# Side-chain choices in a minibinder against a DUF7684 protein

An arginine on one of the target's helices stood out at this site, offering a binder both a charged tip to pair with and a long stem to lean against. The target was a DUF7684 domain-containing protein from Pseudomonadota, possibly a single domain of it, and the binder was an 89-residue minibinder.

Target sequence: MAKCIVLRSTTPYSEEHEPLLRSVLDEQPSLFAVVGAKSQTWEDAMDWLCVHLRLGDAHSDRFCKTTSHTQETLEEVVAFAEEWCALRGLAKDIRVMEL

Starting binder: SKKKHLEKKKRKFLKRLPYLASAILKSAREKAKKGEASEKERLIAEKMTEEELKEVIKKAGEIVEKKDDLTAQEVYDIIAELMVEKVQN

All structures and binding outcomes here were predicted by computation, and none was measured in an assay.

That arginine, R54, initially met Q73, Y76 and D77 of the binder's helix 4. The binder's helix 1 ran from target F80 and L87, past the acidic E43, D44 and D47, to W48, V51 and L55, while a binder loop lay against target K65. Each design below was made from, and compared with, the best one up to that point, called the reference.

## 1. A72K

A72K, in helix 4, was computed to be unfavorable, and the starting binder remained the reference. The alanine had rested against target D47. Lysine might seem a natural partner for that acid, but the variant could not be placed reliably on the target, so there were no new contacts to interpret. A lack of room for the long side chain was one possible cause.

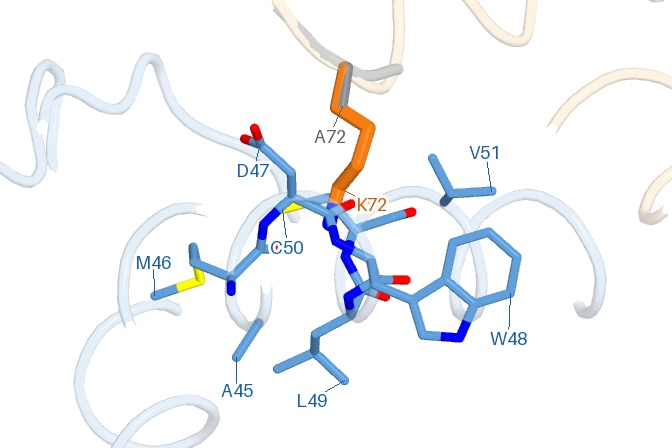
A72K laid onto the earlier design's pose, with the old side chain in gray, the new one in orange and target residues, including D47, W48, C50 and V51, in blue. Here and below, any dashes link polar atoms that lie close in one sampled model; the description keeps to bonds found in a majority of the models.

## 2. Y76E

Y76E was computed to be strongly unfavorable and was dropped. The helix 4 tyrosine had lain against target R54 and L55, whereas the glutamate variant had no dependable binding geometry. Any attraction to the arginine probably failed to repay the loss of a nonpolar surface beside the leucine.

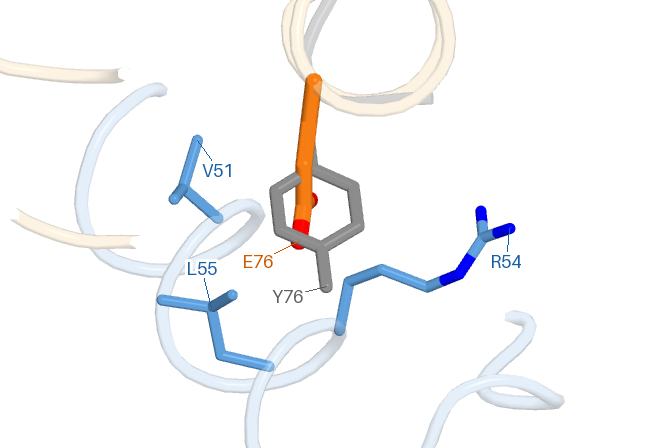
Y76E beside target V51, R54 and L55.

## 3. K2V

Near the start of helix 1, K2V was computed to be strongly favorable and became the reference. The lysine had touched target F80 and L87 while holding its positive charge close to target R88. Valine kept the F80 and L87 contacts and added E83 and W84. The gain likely reflected both a better fit to this largely nonpolar patch and relief of charge repulsion, though one mutation could not separate the two.

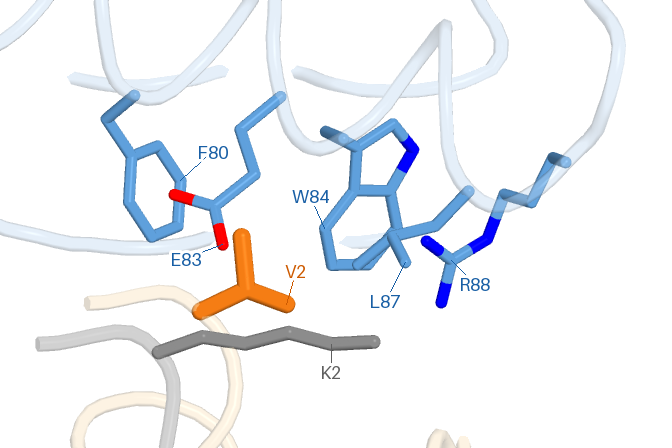
K2V with target F80, E83, W84, L87 and R88.

## 4. Y76L

Y76L was computed to be favorable and was carried forward with K2V. Leucine preserved the tyrosine's contacts with target R54 and L55 and also reached V51. Elsewhere, a salt bridge between binder R16 and target D47 was lost. Taken with the glutamate result, this suggested that the position needed nonpolar packing, and that a branched aliphatic group fitted better than a flat ring.

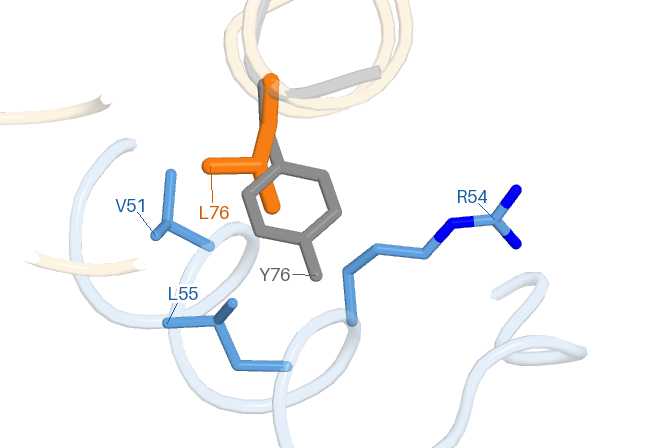
Y76L next to target V51, R54 and L55.

## 5. K31E

The charge reversal K31E was computed to be neutral, so the lysine stayed. From the far end of helix 1, it had donated a hydrogen bond to the backbone of target L55. Glutamate made no lasting contact, while the bridge from binder R16 to target D47 returned. Either these changes offset each other or neither mattered much.

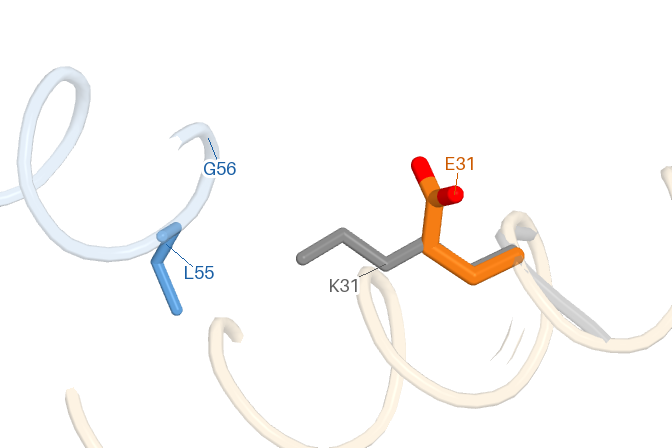
K31E near target L55 and G56.

## 6. T71S

In the loop before helix 4, T71S was computed to be favorable and joined the reference. Threonine had pressed against target F63, C64 and K65, but serine, a methyl group smaller, touched only K65. Meanwhile, binder R16 regained its salt bridge to target D47, and binder D69 settled against target R88. The smaller residue may have let the surrounding interface seat more comfortably.

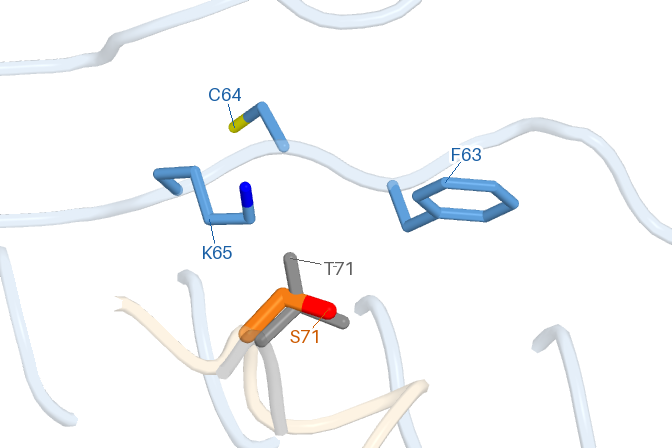
T71S alongside target F63, C64 and K65.

## 7. A23L

A23L was computed to make no real difference and was not kept. The helix 1 alanine had only grazed target L55, and leucine merely brushed W48, V51 and L55. Binder R16 gained contact with target W48 but lost its bridge to D47. Binder D69 gained a hydrogen bond to target W84, and binder S27 came away from target L55. These exchanges apparently balanced out.

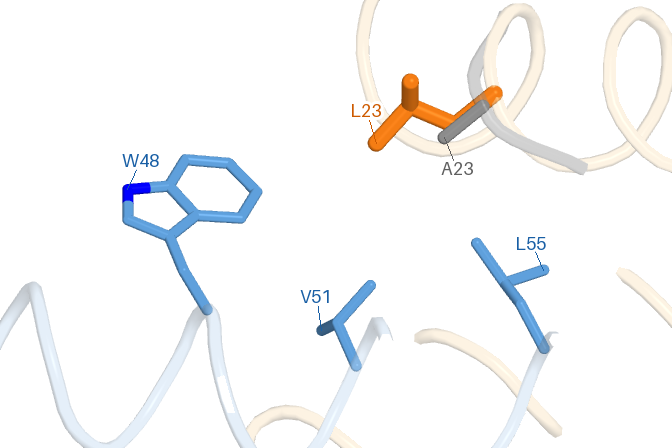
A23L with target W48, V51 and L55.

## 8. A23W

A23W, at the same position, was also computed to be neutral, leaving alanine in place. Unlike alanine, tryptophan made substantial contact with target W48, V51, H52 and L55, and binder R16 also came against target W48. The contacts did not explain why this added packing brought no predicted benefit.

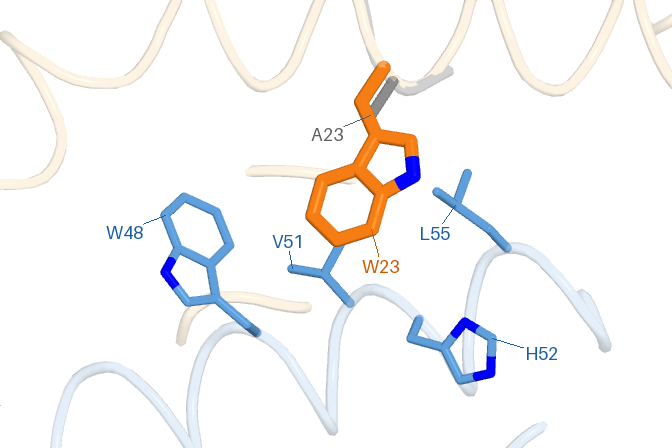
A23W beside target W48, V51, H52 and L55.

## 9. Q73V

Q73V, in helix 4, was computed to be favorable and entered the reference. Glutamine had lain against target R54 and F63, and valine held both while adding C50. A compact hydrophobic group plausibly suited the cysteine, the aromatic ring and the arginine's stem better than a flexible polar amide did.

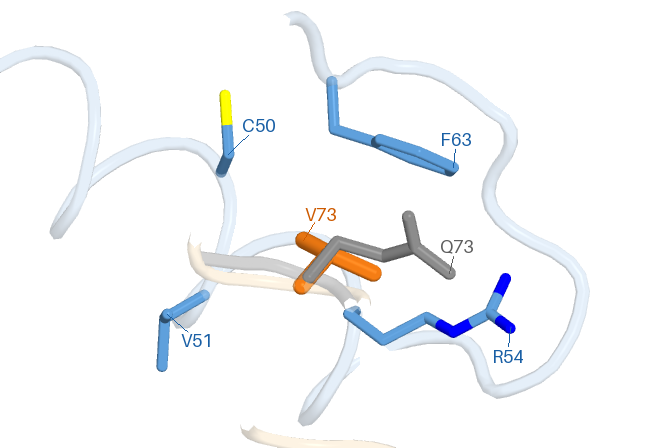
Q73V among target C50, V51, R54 and F63.

## 10. E41D

The computed effect of E41D, in helix 2, was neutral, and the reference did not change. Glutamate had just skimmed target L55, and the shorter aspartate had no stable contact at all. With the charge preserved and the position at the margin of the interface, there was probably little to lose.

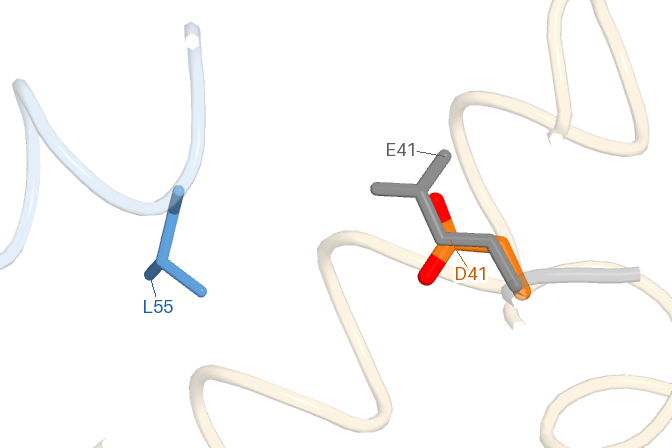
E41D and target L55.

## 11. K12L

K12L was computed to be about level with the reference and was set aside. The helix 1 lysine had formed salt bridges with target E43 and D44, whereas leucine made only glancing contact with Q40 and D44. Those bridges may have contributed little overall, as often happens when charged groups can be satisfied equally well by water.

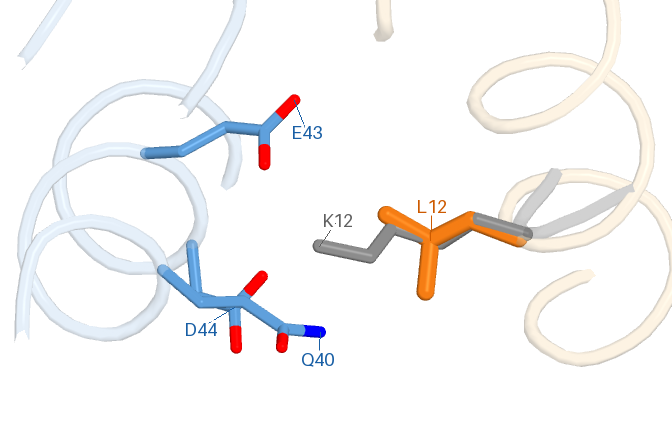
K12L near target Q40, E43 and D44.

## 12. K12H

With K12H, the computed outcome was again neutral, and lysine was retained. Histidine replaced the salt bridges to target E43 and D44 with a hydrogen bond to D44. Since charged, polar and nonpolar side chains all fared alike, position 12 appeared to be tolerant.

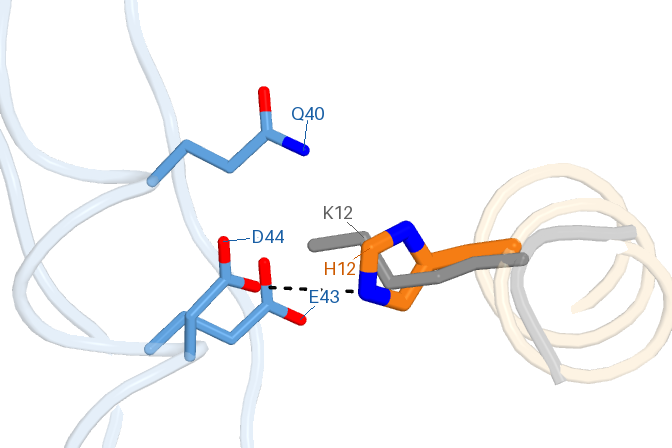
K12H with target Q40, E43 and D44.

## 13. H5F

H5F, early in helix 1, was computed to be neither favorable nor unfavorable and was not adopted. Histidine had nestled against target H69 and F80, with a hydrogen bond to H69. Phenylalanine gave up that bond but kept both packing partners and also lay against target E72. The ring may therefore have mattered more than its polar atoms, although only ring-bearing residues were compared.

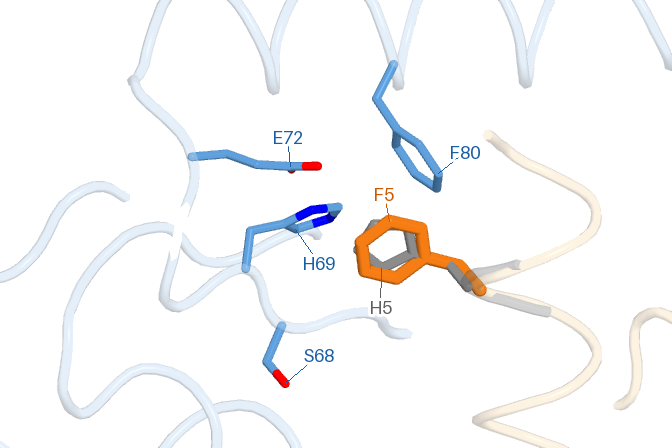
H5F beside target S68, H69, E72 and F80.

## 14. D77W

D77W was computed to be unfavorable, so the helix 4 aspartate stayed. It had formed a salt bridge with target R54, and tryptophan found no lasting partner in its place. A new contact between binder S71 and target F63 did not compensate. This ion pair seemed to matter more than those of binder K12, perhaps because it steadied the arginine on which binder V73 and L76 rested.

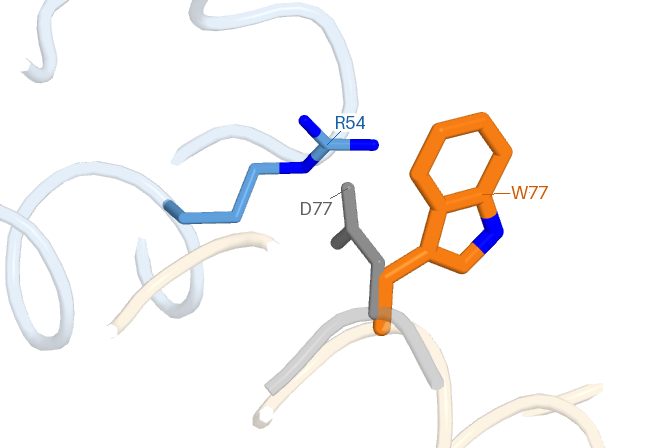
D77W and target R54.

## 15. S71W

Back in the loop, S71W was computed to be unfavorable and was discarded. Serine had touched target K65 alone, and tryptophan added F63. Both threonine and tryptophan thus reached more of the target than serine yet fared worse, which suggested that bulk here hindered the fit of the loop or its neighbors.

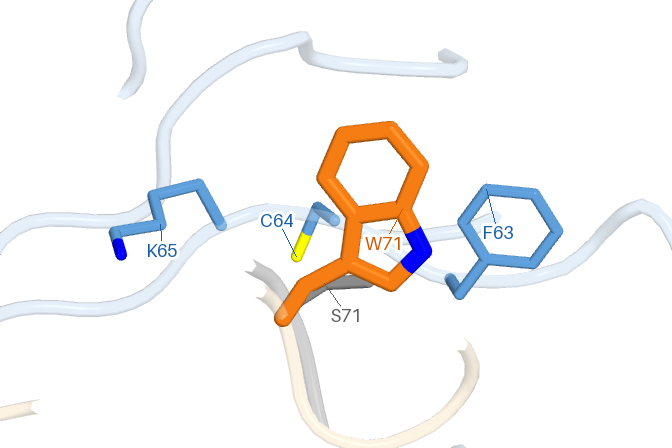
S71W alongside target F63, C64 and K65.

## 16. E74A

E74A was computed to leave binding essentially unchanged and was not carried forward. The helix 4 glutamate had made only marginal contact with target K65. Alanine had no steady contact, while binder D69 came to rest against that lysine. The glutamate apparently contributed little, despite the opposite charge nearby.

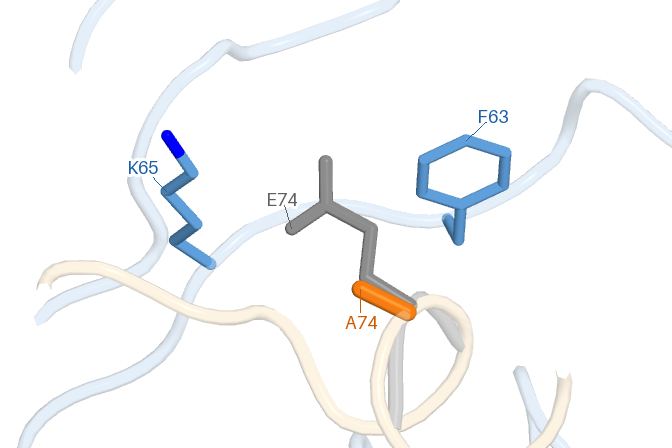
E74A near target F63 and K65.

## 17. K31G

For K31G, the computed result was neutral, and the reference stood. Glycine lost the lysine's hydrogen bond to the backbone of target L55 and formed nothing in its place. Together with K31E, this implied that the bond was dispensable.

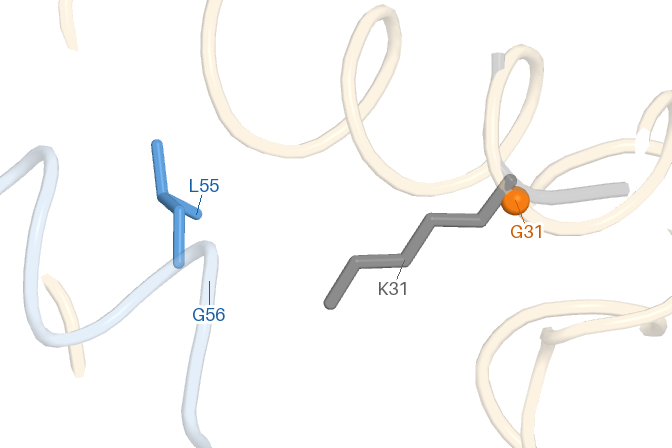
K31G with target L55 and G56.

## The best design and what the predictions favor

The best design overall was design 9, carrying K2V/T71S/Q73V/Y76L. It was computed to be strongly favorable relative to the starting binder, and its interface was predicted with confidence.

Final binder: SVKKHLEKKKRKFLKRLPYLASAILKSAREKAKKGEASEKERLIAEKMTEEELKEVIKKAGEIVEKKDDLSAVEVLDIIAELMVEKVQN

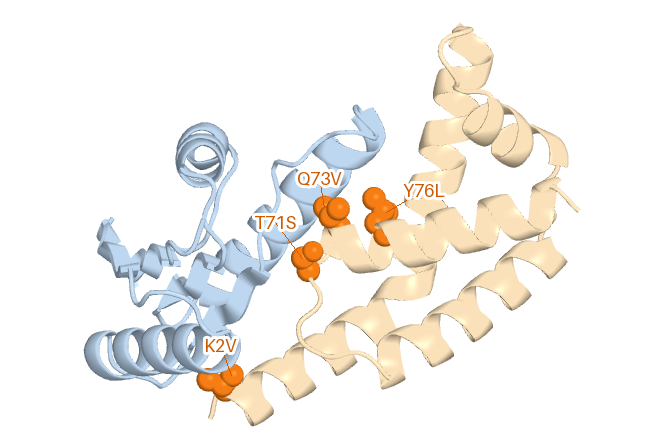
The whole final complex, with the target in pale blue, the binder in pale orange and the side chains of K2V/T71S/Q73V/Y76L as orange spheres.

The predictions favored compact hydrophobic side chains at two parts of the target. Valine at binder position 2 suited the patch around target F80, W84 and L87. Around target R54, the preferred binder residues were valine at 73 and leucine at 76, with aspartate at 77 pairing with the charge. Just before them, small residues did best, with serine at 71 and alanine at 72.

Binder K9 and R16 paired with the target's acidic stretch, binder Y19 and L20 covered target W48, and binder D69 bridged to target R88. None of these was mutated, so their importance remained untested. Binder positions 5, 12, 23, 31, 41 and 74 accepted the substitutions tried without clear gain or loss.

The predictions argued against lysine at binder position 2 or 72, glutamate at 76, bulk at 71 and trading the acid at 77 for tryptophan. Overall, they favored a close fit by modest side chains over larger ones that simply touched more of the target.